Shaping a nanobody against a DUF2285 domain-containing protein

The starting design is a 112-residue nanobody that rests against a largely helical site on its target, a DUF2285 domain-containing protein from Sphingomonadaceae, using all three CDR loops and part of its framework. Every structure and binding effect described here is computed, and none has been measured. Residues are numbered sequentially along each chain, not by an antibody scheme.

Target sequence: MPCTVFEVRRLAPEASVATRYDQQHFVTYARLLSAERAGADWREAASSILLCDVDRDPDGSRQCWESHLARAHWVVGA

Starting design: EVQLVESGGGLVQAGGSLRLSCVASGITVSDSLLAWYRQPPGNERDWVATIARRGIFYADSVKGRFTVSRDNAKNTLYLQMNSLEPEDTATYYCWDLLRNIWGQGTLVTVSS

In CDR2, R53 and R54 form backbone hydrogen bonds with target V75, while F57 lies against target A18, Q23 and F26. CDR1 places L33 on target V76. In CDR3, L97 meets target F26 and V27, L98 meets target A30 and L33, and W95 and N100 reach target M1. From the framework, W47 touches target Q23, and Y37 and W102 touch target P2. Each step alters the working design, the best one so far.

The first step is L33→N in the binder, and it comes out behind in the prediction. Asparagine still touches target V76 and adds hydrogen bonds to the backbone of V76 and G77. In CDR3, however, L97 leaves target V27 and L98 loses its backbone hydrogen bond to target S34. The new polar bonds may not repay these losses and the cost of taking an amide out of water. Leucine stays.

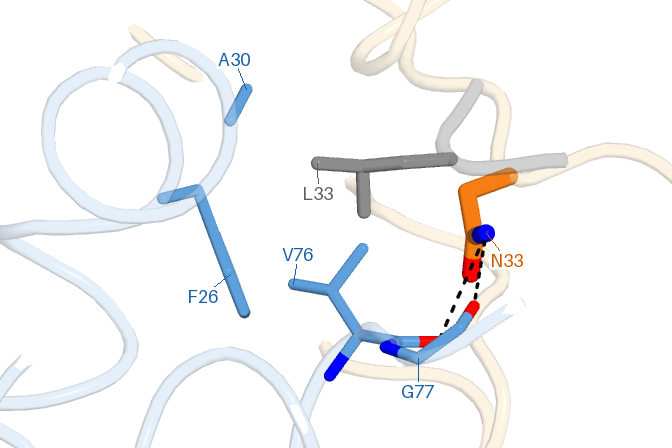
L33→N beside target F26, A30, V76 and G77, with the old side chain gray, the new one orange and target residues blue. Here and below, any dashes link polar atoms that lie close in one sampled model; the discussion ignores those that don't recur across predictions.

The substitution Y58→S in CDR2 leaves the prediction about level. Either side chain only grazes target Q23, so the ring appears to contribute little to the interface. The working design keeps tyrosine.

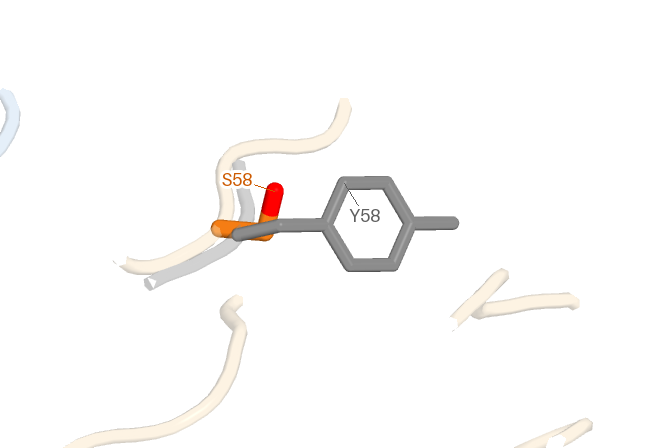
Y58→S, with no target residue near enough to draw.

With L97→Q, the predicted effect is strongly negative. Leucine lies against target F26 and V27, whereas the glutamine variant cannot be placed reliably on the target. A polar amide is plausibly a poor partner for this nonpolar patch.

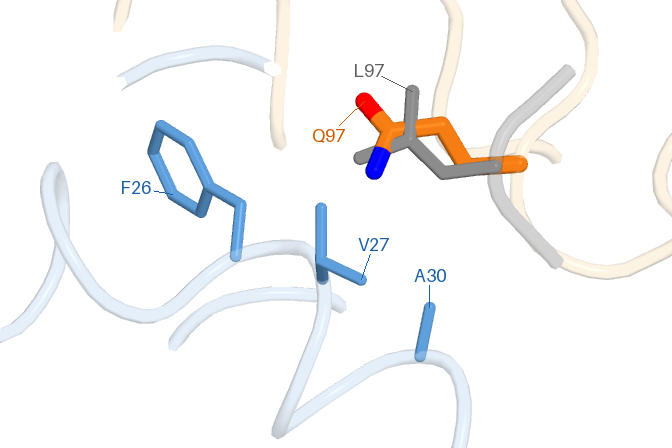
L97→Q near target F26, V27 and A30.

At the same position, L97→W is inferior by the score. Tryptophan leaves target F26 and V27 for target L33, R37 and A78, and the whole binder shifts, with W95 losing target V27. The indole is probably too bulky for leucine's place, hydrophobic though it is. L97 is retained.

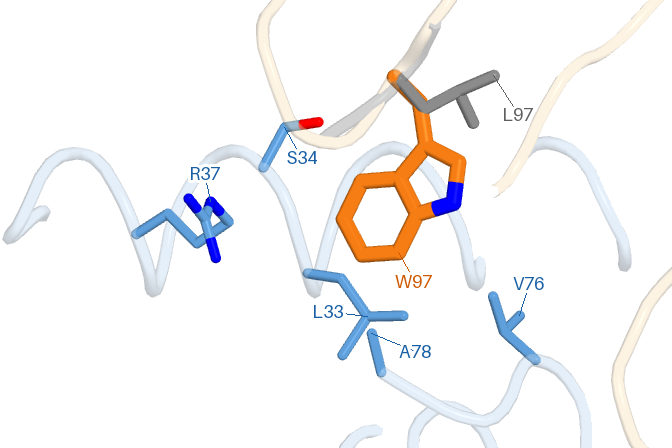
L97→W near target L33, R37 and A78, with the old binder laid onto the new pose.

Next, N100→G comes out behind in the prediction. Asparagine rests against target M1, but glycine makes no lasting contact, and binder L97 also loses target V27. The missing side chain, a more flexible CDR3, or both could account for this, and the substitution is dropped.

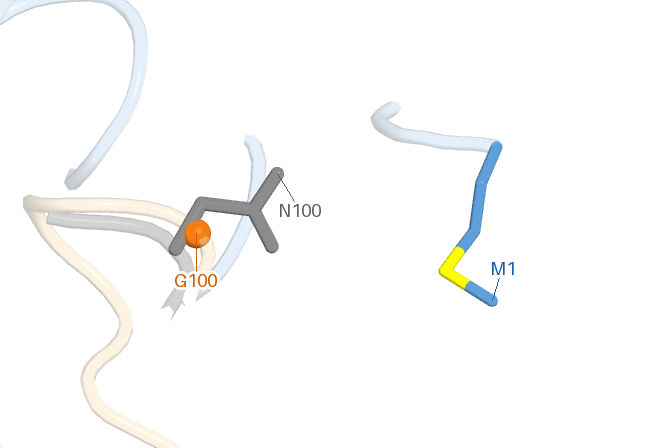
N100→G beside target M1.

In CDR2, R54→Y is far inferior by the score. Arginine lies against target W74 and V75 and hydrogen-bonds to the backbone of both. With tyrosine, no dependable arrangement of the complex emerges. A rigid ring may fit badly where the two backbones meet, though there are no new contacts to confirm it.

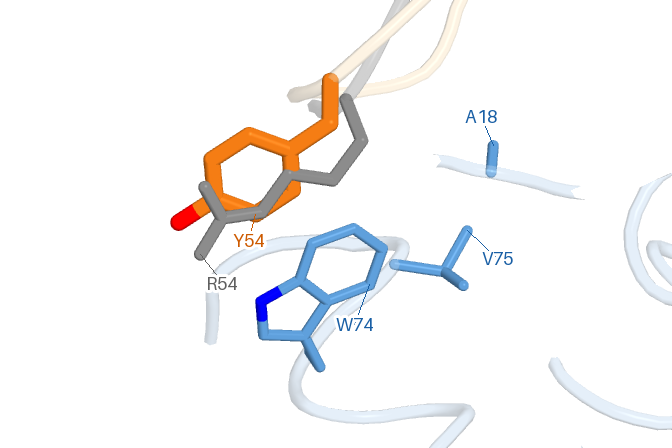
R54→Y near target A18, W74 and V75.

For R54→N, the predicted effect is positive. Asparagine preserves arginine's hydrogen bonds and packing with target W74 and V75, so neither length nor charge seems necessary here. Binder A52 now meets target V75, W47 reaches target F26, and R53 hydrogen-bonds to the backbone of target G77, although some packing is lost, including F57 against target F26. A compact polar residue may let CDR2 settle more closely. N54 enters the working design.

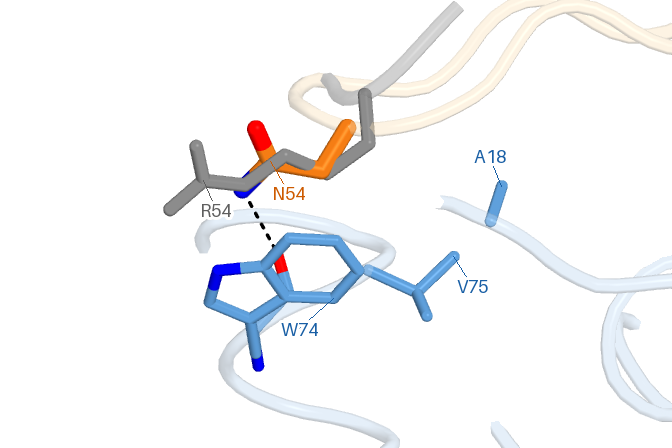
R54→N near target A18, W74 and V75.

The neighbouring substitution R53→I comes out far behind in the prediction. Isoleucine keeps the backbone pairing with target V75 and touches V76 and G77, but gives up the hydrogen bond to G77. CDR3 even gains packing, so the contacts explain the size of the drop poorly. One inference is that this spot near the end of the target chain prefers a long, positively charged side chain to a branched, nonpolar one.

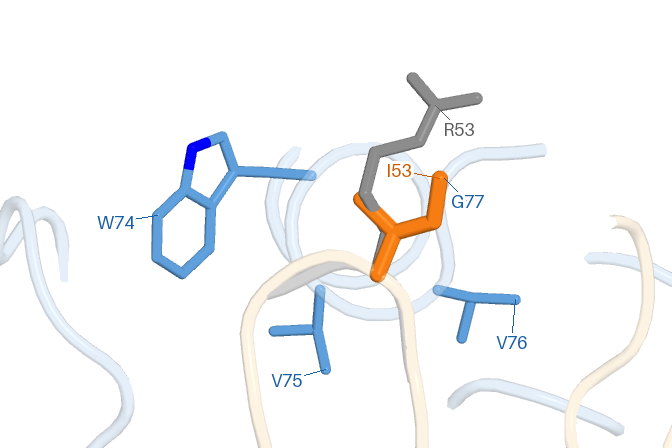
R53→I beside target W74, V75, V76 and G77.

Back in CDR1, L33→V has a strongly negative predicted effect. Leucine touches target V76, while the valine variant has no trustworthy placement. Valine is shorter and branches next to the backbone, which suggests that reach and shape matter here as well as hydrophobicity.

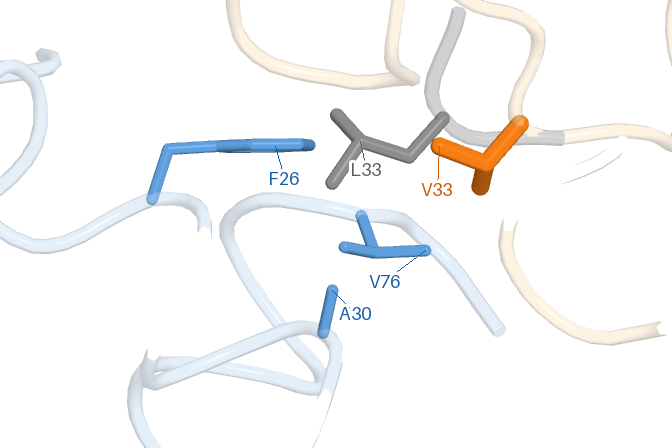
L33→V near target F26, A30 and V76.

The next step combines L33→F, N54→S and F57→G, and is far inferior by the score. The replaced residues touch target V76, target W74 and V75, and target A18, D22 and Q23, respectively. Afterwards the binder's position is uncertain, and no single substitution can be blamed. None is kept.

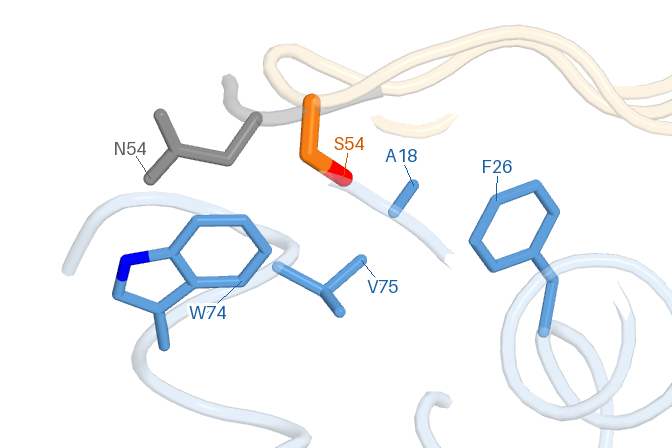
N54→S, from the combined step, with target A18, F26, W74 and V75.

Made alone, F57→S falls far behind in the prediction. Serine touches target Q23 and F26 but no longer covers A18 and D22. Binder W47 also loses target Q23 and F26, and R53 loses its bond to target G77. New contacts from binder A52 and I56 evidently do not compensate. The broad ring probably both covers this surface and helps seat its neighbours, and it stays.

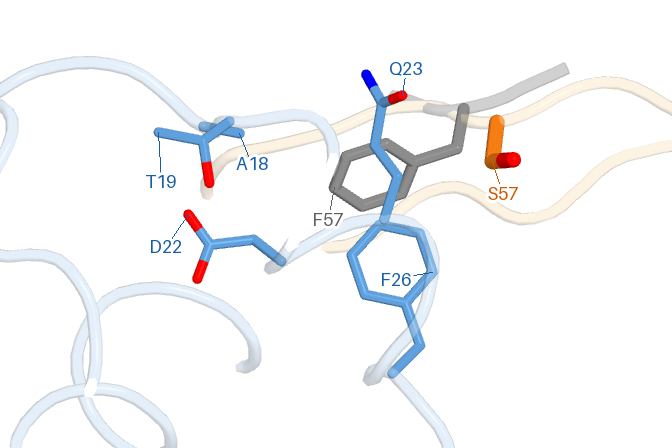
F57→S near target A18, T19, D22, Q23 and F26.

The substitution L33→M comes out ahead in the prediction. Methionine holds on to target V76 and also reaches target F26, which binder F57 regains as well. Its flexible, unbranched side chain seems able to bridge these hydrophobic residues as leucine does not. M33 joins N54 in the working design.

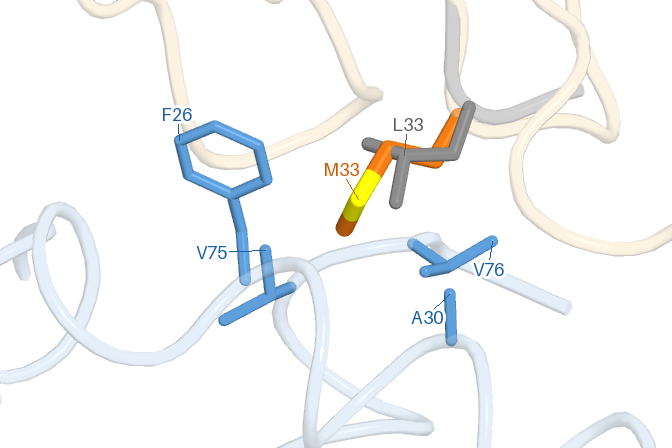
L33→M near target F26, A30, V75 and V76.

With R53→K, the predicted effect is roughly neutral. Lysine keeps the backbone bond to target V75 and the packing against G77, but lacks the hydrogen bond to G77. Losing that bond is therefore unlikely to explain the isoleucine result alone, and charge or shape is the likelier cause. The working design is unchanged.

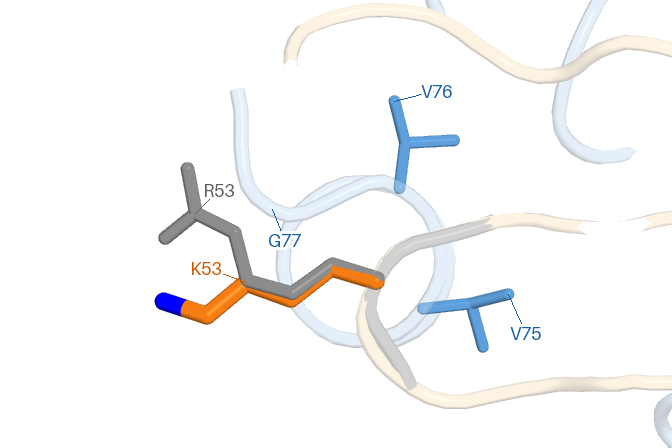
R53→K beside target V75, V76 and G77.

Together, A52→V, W95→M and L97→I have a strongly negative predicted effect. Beforehand, A52 sits against target V75, W95 grazes target V27, and L97 meets target F26, V27 and A30. The variant yields no reliable complex, so the cause cannot be assigned. All three substitutions preserve nonpolar character, which is evidently no guarantee of fit, and all are discarded.

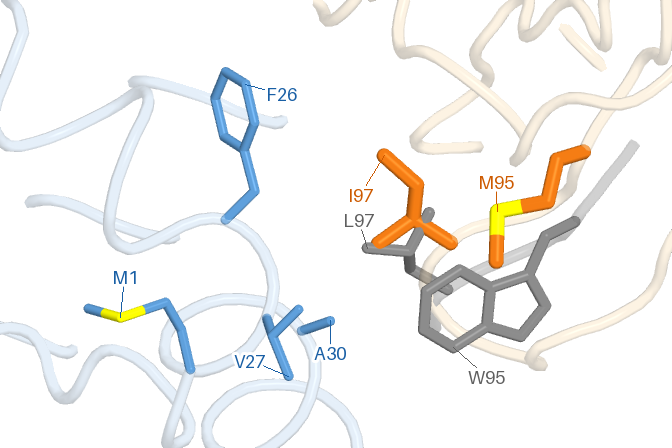
L97→I and W95→M near target M1, F26, V27 and A30.

The step M33→G is inferior by the score. Glycine loses target F26 and scarcely reaches V76. CDR2 adjusts, gaining a backbone bond from R53 to target V76 while A52 and N54 lose their packing against target V75. This supports the idea that methionine's bridge is useful, and M33 remains.

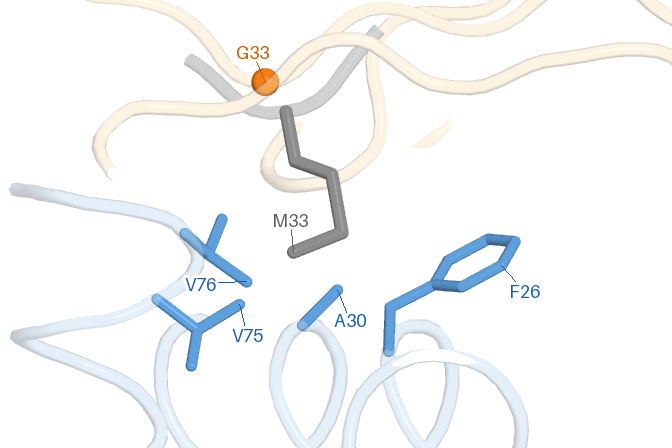
M33→G near target F26, A30, V75 and V76.

Combining S32→T, R53→K and L97→A gives a design that is superior by the score. Threonine, like serine, only brushes target V76, and lysine makes the contacts it made alone. Alanine gives up leucine's packing and lightly touches target M1, A30 and S34. Meanwhile binder W95 gains target P2, and N100 lies against target M1 and hydrogen-bonds to its backbone. A small residue at 97 may let CDR3 approach the start of the target chain, but neither L97→A nor S32→T is tested alone, so the credit belongs to the set. All three are carried forward.

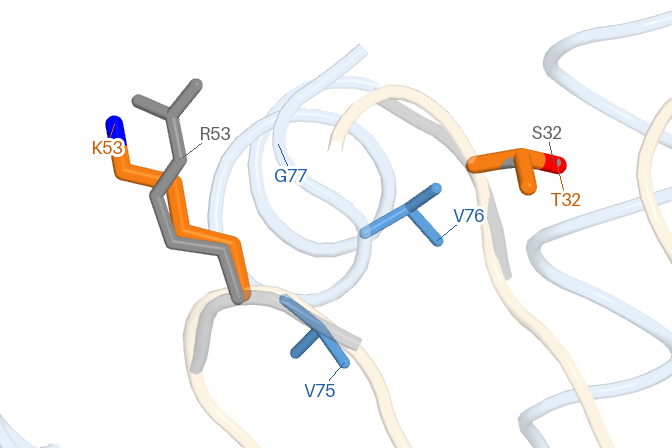
R53→K and S32→T near target V75, V76 and G77.

This design is the best overall. It carries S32→T, L33→M, R53→K, R54→N and L97→A, comes out far ahead of the start in the prediction, and has a confidently modelled interface.

Final design: EVQLVESGGGLVQAGGSLRLSCVASGITVSDTMLAWYRQPPGNERDWVATIAKNGIFYADSVKGRFTVSRDNAKNTLYLQMNSLEPEDTATYYCWDALRNIWGQGTLVTVSS

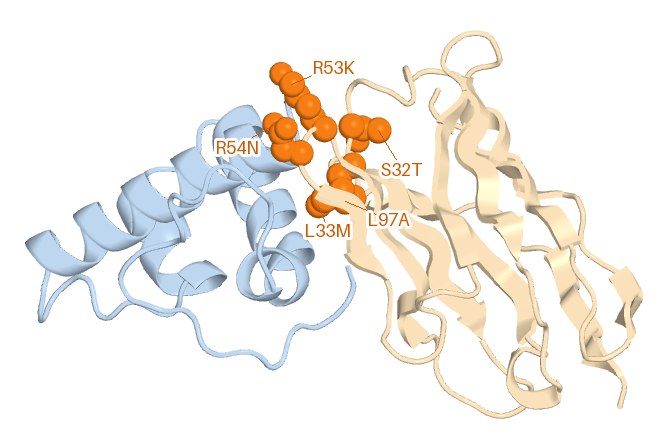
The whole final complex, with the target pale blue, the binder pale orange and side chains that differ from the start as orange spheres.

Against this target, the predictions favor a binder that pairs its CDR2 backbone with target V75 and covers the hydrophobic surface around target F26 and V76. On the binder, that means flexible, nonpolar methionine at 33, a long, positive arginine or lysine at 53, compact, polar asparagine at 54 and an aromatic ring at 57, with W47, T50 and A52 packing alongside. At target M1 and P2, they favor keeping binder N100, accompanied by aromatic Y37, W95 and W102, while L98 rests against target A30 and L33. Binder position 97 accepts leucine or, together with T32 and K53, alanine, and position 58 appears to matter little. The predictions disfavor asparagine, valine or glycine at 33, isoleucine at 53, tyrosine at 54, glutamine or tryptophan at 97, and cutting back the side chains at 57 or 100.